A leucine in a loop of the target, an invasion associated family protein from Rhodobacterales, offers a binder both a backbone to hydrogen-bond with and a nonpolar side chain to cover.

Target sequence: MLSRFTTLTLSLMLAAAAPLAAQESPDAPAEATEAPAPDAPETAPVPDLDLGEPVDDTTAAAGDEVGQPYIREEFGDWAMRCIRAPEGQADPCELYQLLLDGDGNAVAEFSVVPLPDGGEVVAGATIVAPLETLLTEALVLRVDGGEARRYPFRFCNRAGCVAQVGLTNAQVTQFKRGAAATLTMVPAAAPDQTVTLDVSLSGFTAGYEATE

The starting design is a 64-residue minibinder: GKALLVAKLAKDENGKIIFKYSLYFDGEKVDEKYVYYDEDYDTEEEQEEVIKELLEEVKRLKNQ

This is the structural model for those sequences.
């Protein structure tokens, strides 16, 4: 019996079920969304004087408030993503890339954060893989066909399961000199198969140095 | 043997959202642990400990 866990195995086979069709709002705003269906047939125009005014929203653009993320600059296939800091502080930034499968679907996120003040670890690398990725096999990253490296999983959130590792200066240099990398993960539903994602290193050097 | 550790979001019997970690060994579920999801409380350390415990169990199972 687990410490905080109850006998949830029984509830596991609940019930579920109901196919929900709740995504389709019967109140389709067809008129508003199709505003310009062309082609009135032939007769006198009907005045269209009174469309409901949408609720205005003066929400600031992303990145204006403290704590909001924003893209500061793009470097090749990487983006510098920053968080707005309080005044008088530098915004923390990371170098970020969305990883796609061979069909163009977004699968994982890869980010690198340079760390101040030397030590053996000069940067942190984070990968967010989908929920239901096999956790018993760490993520495997290989630059250009060089040495494979493991990124062990640490925790999961709504976005996915998170793997993290520290990078030495030699490992960052390998990224700077590399042409591409591959990331390999194993889906739990098909544990005998692997998913391989391409990681572009185009722009990594410029982006990493701008993020330092 | 072959060990599979998987995490997914699920609901408990009261409708609360949980992270459910399931461990299979040689095709059989041999352990399962839950961490409650809470938007107001960071569960990363608790989840990291759960993963560590389950991976140590994998080591024990492979040594049998």

That leucine, target L135, pairs its backbone with L5 in the binder's first strand. The binder's second strand, helix and one loop meet the target stretch from R154 to R158. Every structure and effect on binding here is a model's prediction, presumably a fair guess, and none is measured. Each design is compared with its parent, the best design so far.

Q: What does K62→E, near the end of the binder's helix, do?

A: Predicted affinity is about the same, and the parent stays. Neither side chain has a steady contact with the target, which may be why reversing the charge matters little. The pose shifts, bringing binder V58 against target T136, while the backbone of binder A3 loses its hydrogen bond to that threonine.

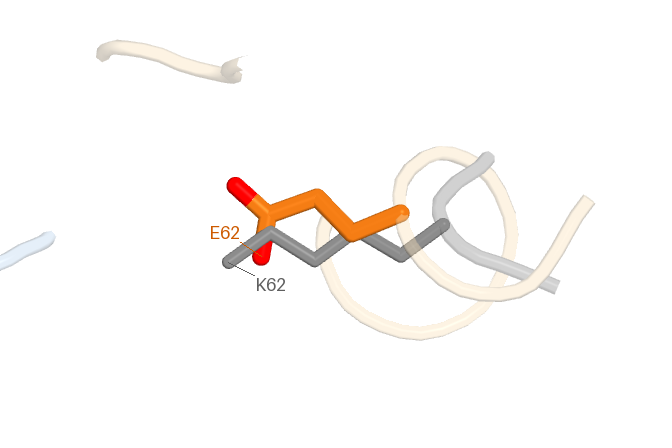
K62→E is shown with the old binder laid onto the new pose, the old side chain gray and the new orange; target residues, blue in other close-ups, are too distant to appear. In every panel, a dashed line is a polar contact in that particular model; the text counts only contacts that most of the models share.

Q: How does the design with Y21→F in the second strand fare?

A: It is level with the parent by the score and is not kept. Tyrosine rests against target L135 and C156, whereas phenylalanine keeps only L135. The hydroxyl appears dispensable while a ring still covers the leucine.

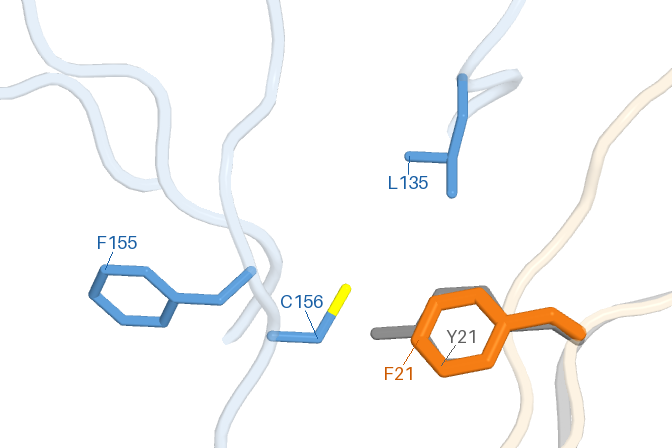
Y21→F is shown beside target L135, F155 and C156.

Q: What follows from Y34→I in the third strand?

A: The modelled interface is essentially unchanged, so the parent remains. Isoleucine generally suits strands, but neither it nor the tyrosine steadily touches the target from here.

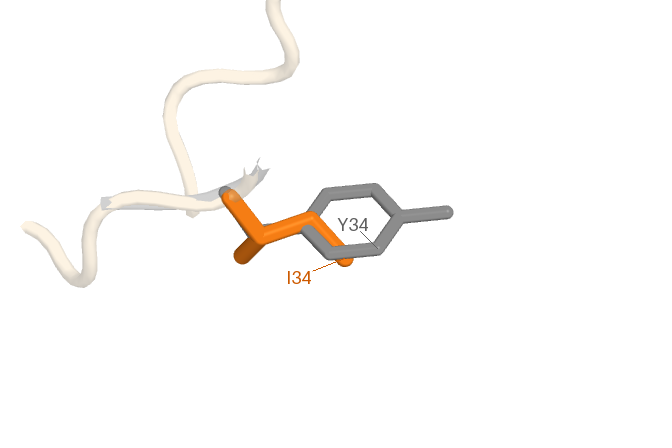
Y34→I is shown with the old binder laid onto the new pose and no target residue near enough to draw.

Q: What happens with I17→E in the second strand?

A: Predicted affinity is higher, and this design becomes the parent. Isoleucine has no steady partner, but glutamate forms a salt bridge with target R158. Binder E39 also pairs with that arginine and binder Y37 meets target N157, although binder L9 leaves target L131. Placing negative charge beside the positive arginine is the likely benefit.

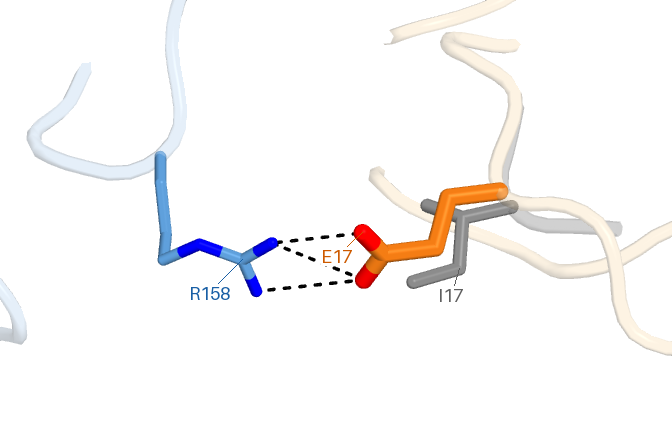
I17→E is shown with target R158.

Q: How do L5→V and L9→I in the first strand fare together with Y21→I?

A: The modelled interface deteriorates, and the edits are dropped. V5 keeps its backbone pairing and side-chain contact with target L135, but trades packing against target T136 for a backbone hydrogen bond. Position 9 moves from target R158 to L131. I21 only grazes target L135 and loses C156, while binder I51 comes against the leucine. Smaller side chains may cover this patch less well, though no edit is isolated.

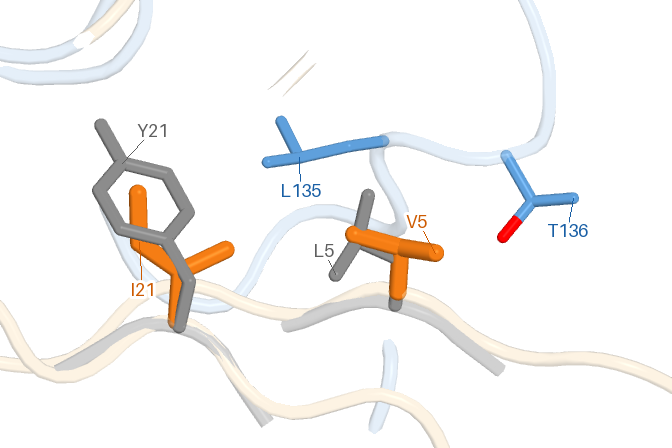
L5→V and Y21→I are shown near target L135 and T136, with the old binder laid onto the new pose.

Q: What does Q47→T in the helix do?

A: This design is inferior by the score and is set aside. Glutamine lies against target F155 and C156 and hydrogen-bonds to the C156 backbone; threonine keeps only F155, perhaps for lack of reach in this pose. Binder A7 and I51 gain packing, but binder Y37, E39 and E48 lose links to target N157, R158 and R154, respectively.

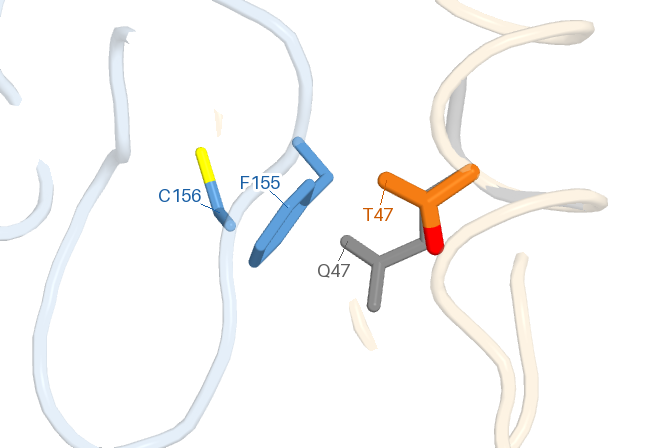
Q47→T is shown near target F155 and C156, with the old binder laid onto the new pose.

Q: How does L55→M, further along the helix, compare?

A: Predicted affinity holds steady, and the parent stays. Although the pose shifts, methionine leans on target T136 as leucine does, suggesting that either nonpolar side chain serves.

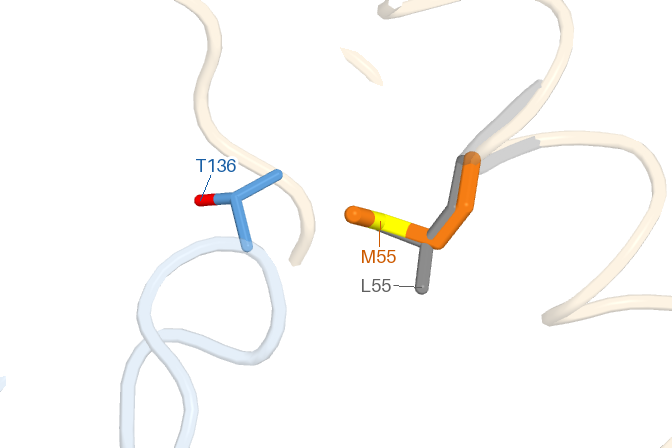
L55→M is shown beside target T136, with the old binder laid onto the new pose.

Q: What comes of L5→F with F25→R in the second strand and E44→D in the helix?

A: Predicted affinity is much lower, and none is kept. F5 still contacts target L135 and T136, D44 still meets target F155, and position 25 has no steady target contact either way. The pose shifts: binder V6 leaves target E132 and A188, while binder F19 reaches target L131 and binder Y37 bonds to the target R158 backbone. The bulky F5 may displace the strand, or R25 may disturb the binder's fold.

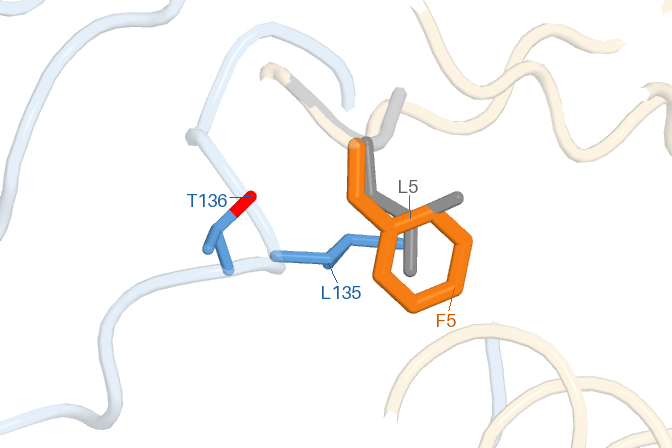
L5→F is shown near target L135 and T136, with the old binder laid onto the new pose.

Q: What is the effect of A3→N, early in the first strand?

A: The modelled interface deteriorates, so alanine stays. The backbone hydrogen bond to target T136 survives, but binder L5 no longer rests on that threonine. The larger, polar asparagine may disturb the local fit.

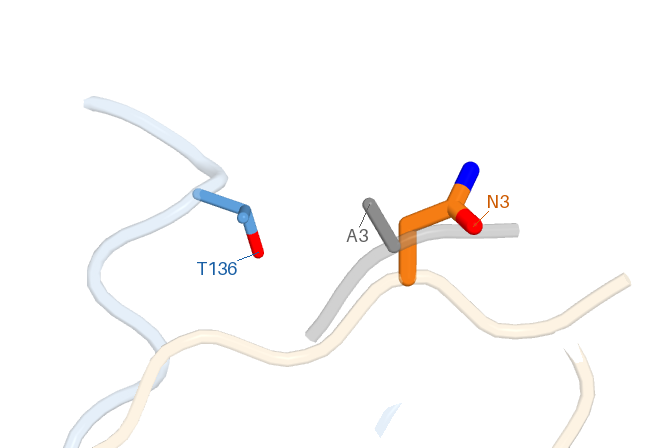
A3→N is shown beside target T136.

Q: How does L5→F fare with K8→E in the first strand and F19→Y in the second?

A: By the score it is far inferior, and the parent stands. F5 preserves the leucine's contacts. E8 loses target E132, plausibly through repulsion between like charges, and Y19 keeps target N157 but loses C156. Despite new contacts from binder A7, L9 and Y21, binder V6, Y37 and E39 part from target E132, N157 and R158, respectively. No single edit can be blamed.

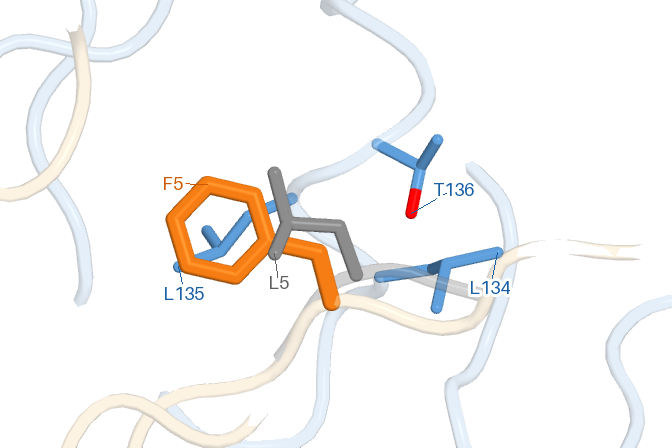
L5→F is shown with target L134, L135 and T136.

Q: What does Y21→F do in the parent that carries E17?

A: The modelled interface improves, and F21 is carried forward. The ring again keeps target L135 and gives up C156. This time binder F19 gains target L131, while binder V6 loses target E132. The added nonpolar contact may help, and the earlier neutral result suggests that the edit's value depends on its surroundings.

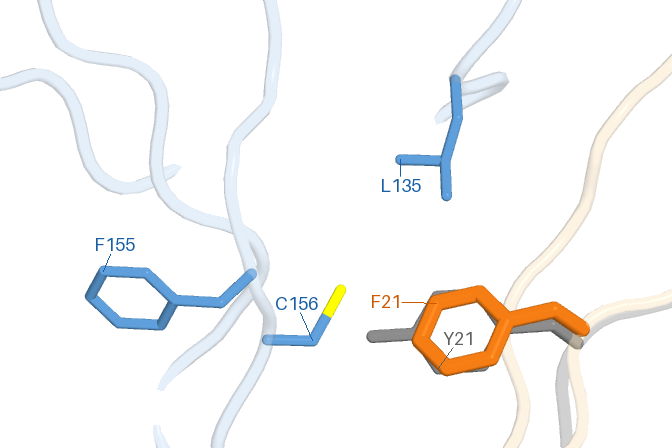
Y21→F is shown among target L135, F155 and C156.

Q: What results from combining L5→I, E17→Y and Q47→W?

A: Predicted affinity is far lower, and the design is discarded. The model cannot place this binder reliably, so its new contacts are unknown. In the parent, these positions cover target L135 and T136, pair with R158 and bond to the C156 backbone. Losing the charge while reshaping the other side chains could undermine several anchors at once.

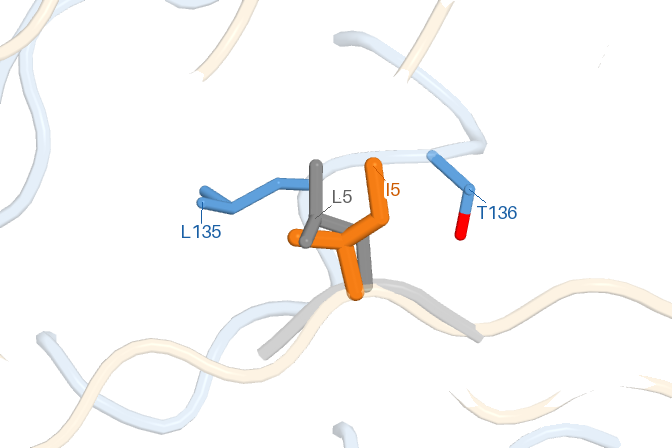
L5→I is shown near target L135 and T136, with the variant laid onto the parent's pose.

Q: How does K8→R compare with the parent?

A: The two are about equal by the score, and lysine stays. The positive charge is preserved, and neither side chain holds a steady target contact here. Binder L5 loses its backbone hydrogen bond to target T136 at no evident cost.

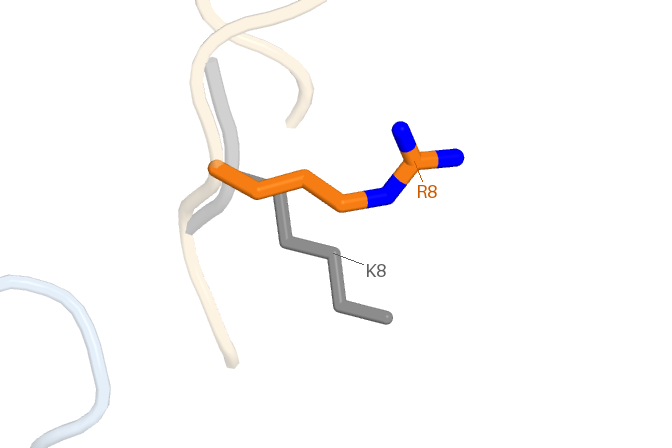
K8→R is shown with no target residue close enough to draw.

Q: What does L55→M do alongside E17 and F21?

A: Once more, predicted affinity is about the same and the edit is not kept. The pose shifts, but either side chain sits against target T136.

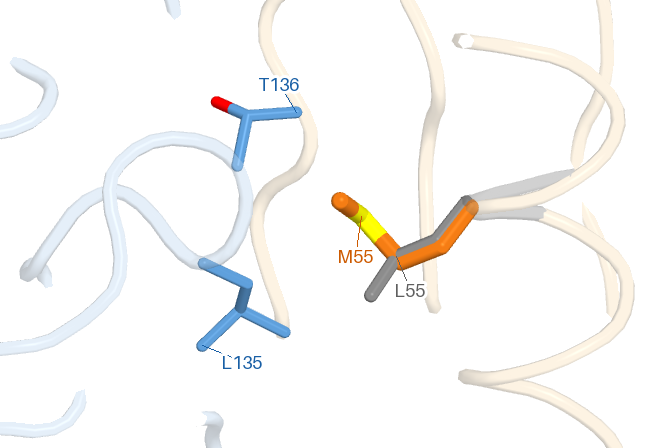
L55→M is shown near target L135 and T136, with the old binder laid onto the new pose.

Q: What happens with L5→Q and V6→L in the first strand plus V58→Q in the helix?

A: The modelled interface deteriorates sharply, leaving the parent in place. In a shifted pose, position 5 loses target L135 and T136, backbone bonds included, position 6 loses target A188, and position 58 loses its faint touch on T136. Binder F19 and E48 also lose links to target L131 and R154, respectively. Polar glutamine at the nonpolar position 5 is a plausible cause, but it is not tested alone.

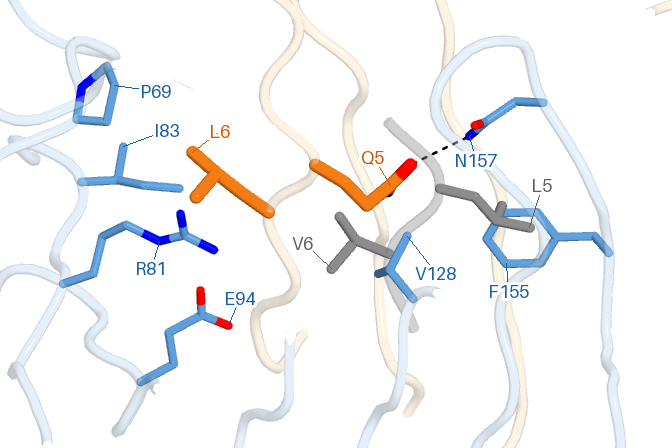
L5→Q and V6→L are shown with target residues including V128, F155 and N157, with the old binder laid onto the new pose.

Q: How does F19→R fare?

A: Predicted affinity is lower, so phenylalanine remains. Its ring lies against target L131, C156 and N157, whereas arginine offers only a hydrogen bond to the C156 backbone. The pose shifts and binder A7 and L9 take up some packing, but binder E39 loses its salt bridge to target R158. Both the missing ring and a positive charge near R158 may contribute.

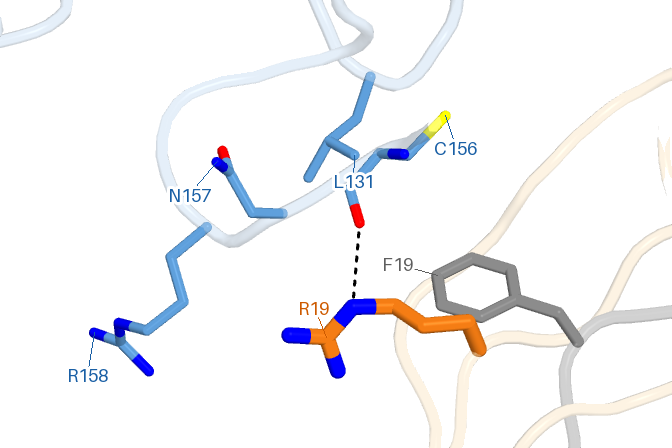
F19→R is shown with target L131, C156, N157 and R158.

Q: What comes of K29→L in the third strand together with Q47→T and L55→M?

A: This design is superior by the score and becomes the parent. Position 29 has no steady target contact before or after, and M55 keeps target T136. T47 gives up target F155 but, in a shifted pose, retains the packing and hydrogen bond with C156. Binder V6, A7 and K8 gain contacts with target E132, while binder F19, E39 and E48 lose links to target C156, R158 and R154, respectively. Alone in earlier parents, Q47→T is unfavorable and L55→M neutral, and K29→L is never isolated, so the credit belongs to the combination.

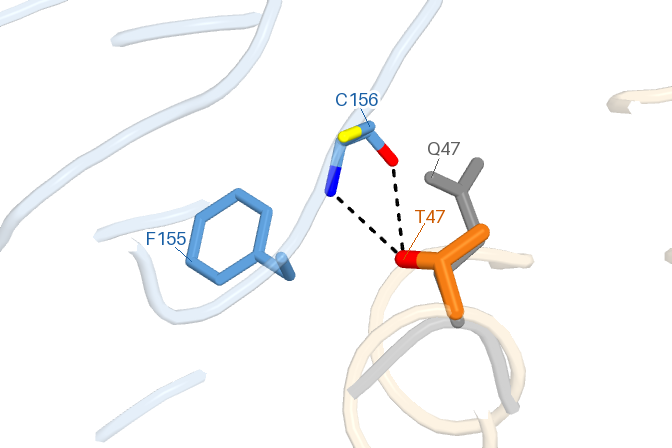
Q47→T is shown beside target F155 and C156, with the old binder laid onto the new pose.

Q: What do K8→R and K11→E in the first strand do with D31→N in the third?

A: Predicted affinity scarcely differs, and the parent stays. The pose shifts, but R8 rests against target E132 as lysine does. Positions 11 and 31 make no steady target contact in either design.

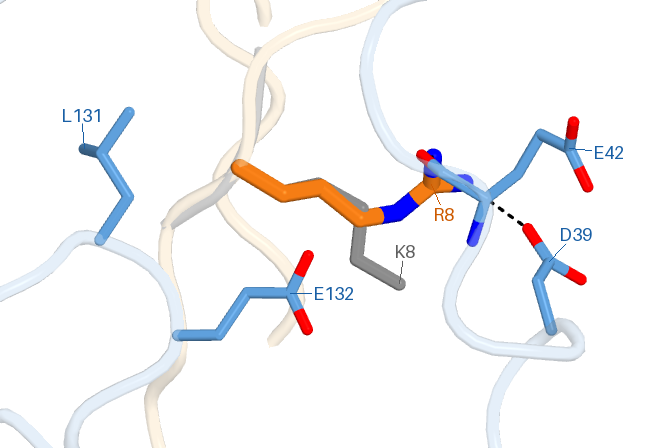
K8→R is shown near target D39, E42, L131 and E132, with the old binder laid onto the new pose.

The best design overall carries I17→E, Y21→F, K29→L, Q47→T and L55→M. It is far superior to the start by the score, and its interface is predicted with confidence.

Final sequence: GKALLVAKLAKDENGKEIFKFSLYFDGELVDEKYVYYDEDYDTEEETEEVIKELMEEVKRLKNQ

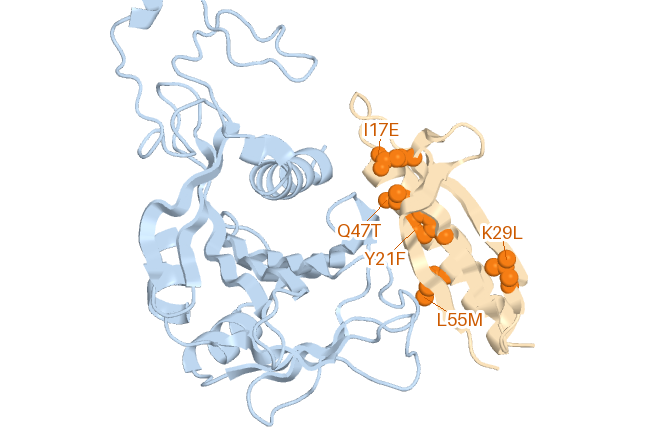
The final complex is shown with the target pale blue, the binder pale orange and the side chains that differ from the start as orange spheres.

For this target, the predictions favor a first strand whose backbone bonds to target T136, L135 and E132 through binder positions 3, 5 and 7. Alanine is preferred to asparagine at 3. Leucine is the safest choice at 5, since every design replacing it fares worse, though always with other edits present. In the second strand, the predictions favor glutamate at 17 opposite target R158, and phenylalanines at 19 and 21 over target L131, N157, L135 and C156.

On the helix, they favor a polar side chain at 47 that reaches the target C156 backbone, whether glutamine or, in a suitable setting, threonine. Leucine or methionine serves at 55, against target T136. Binder K2 and E48 form modelled salt bridges with target D192 and R154, but are never varied. The predictions argue against arginine at 19, and against combinations that shrink the ring at 21 or remove the charge at 17.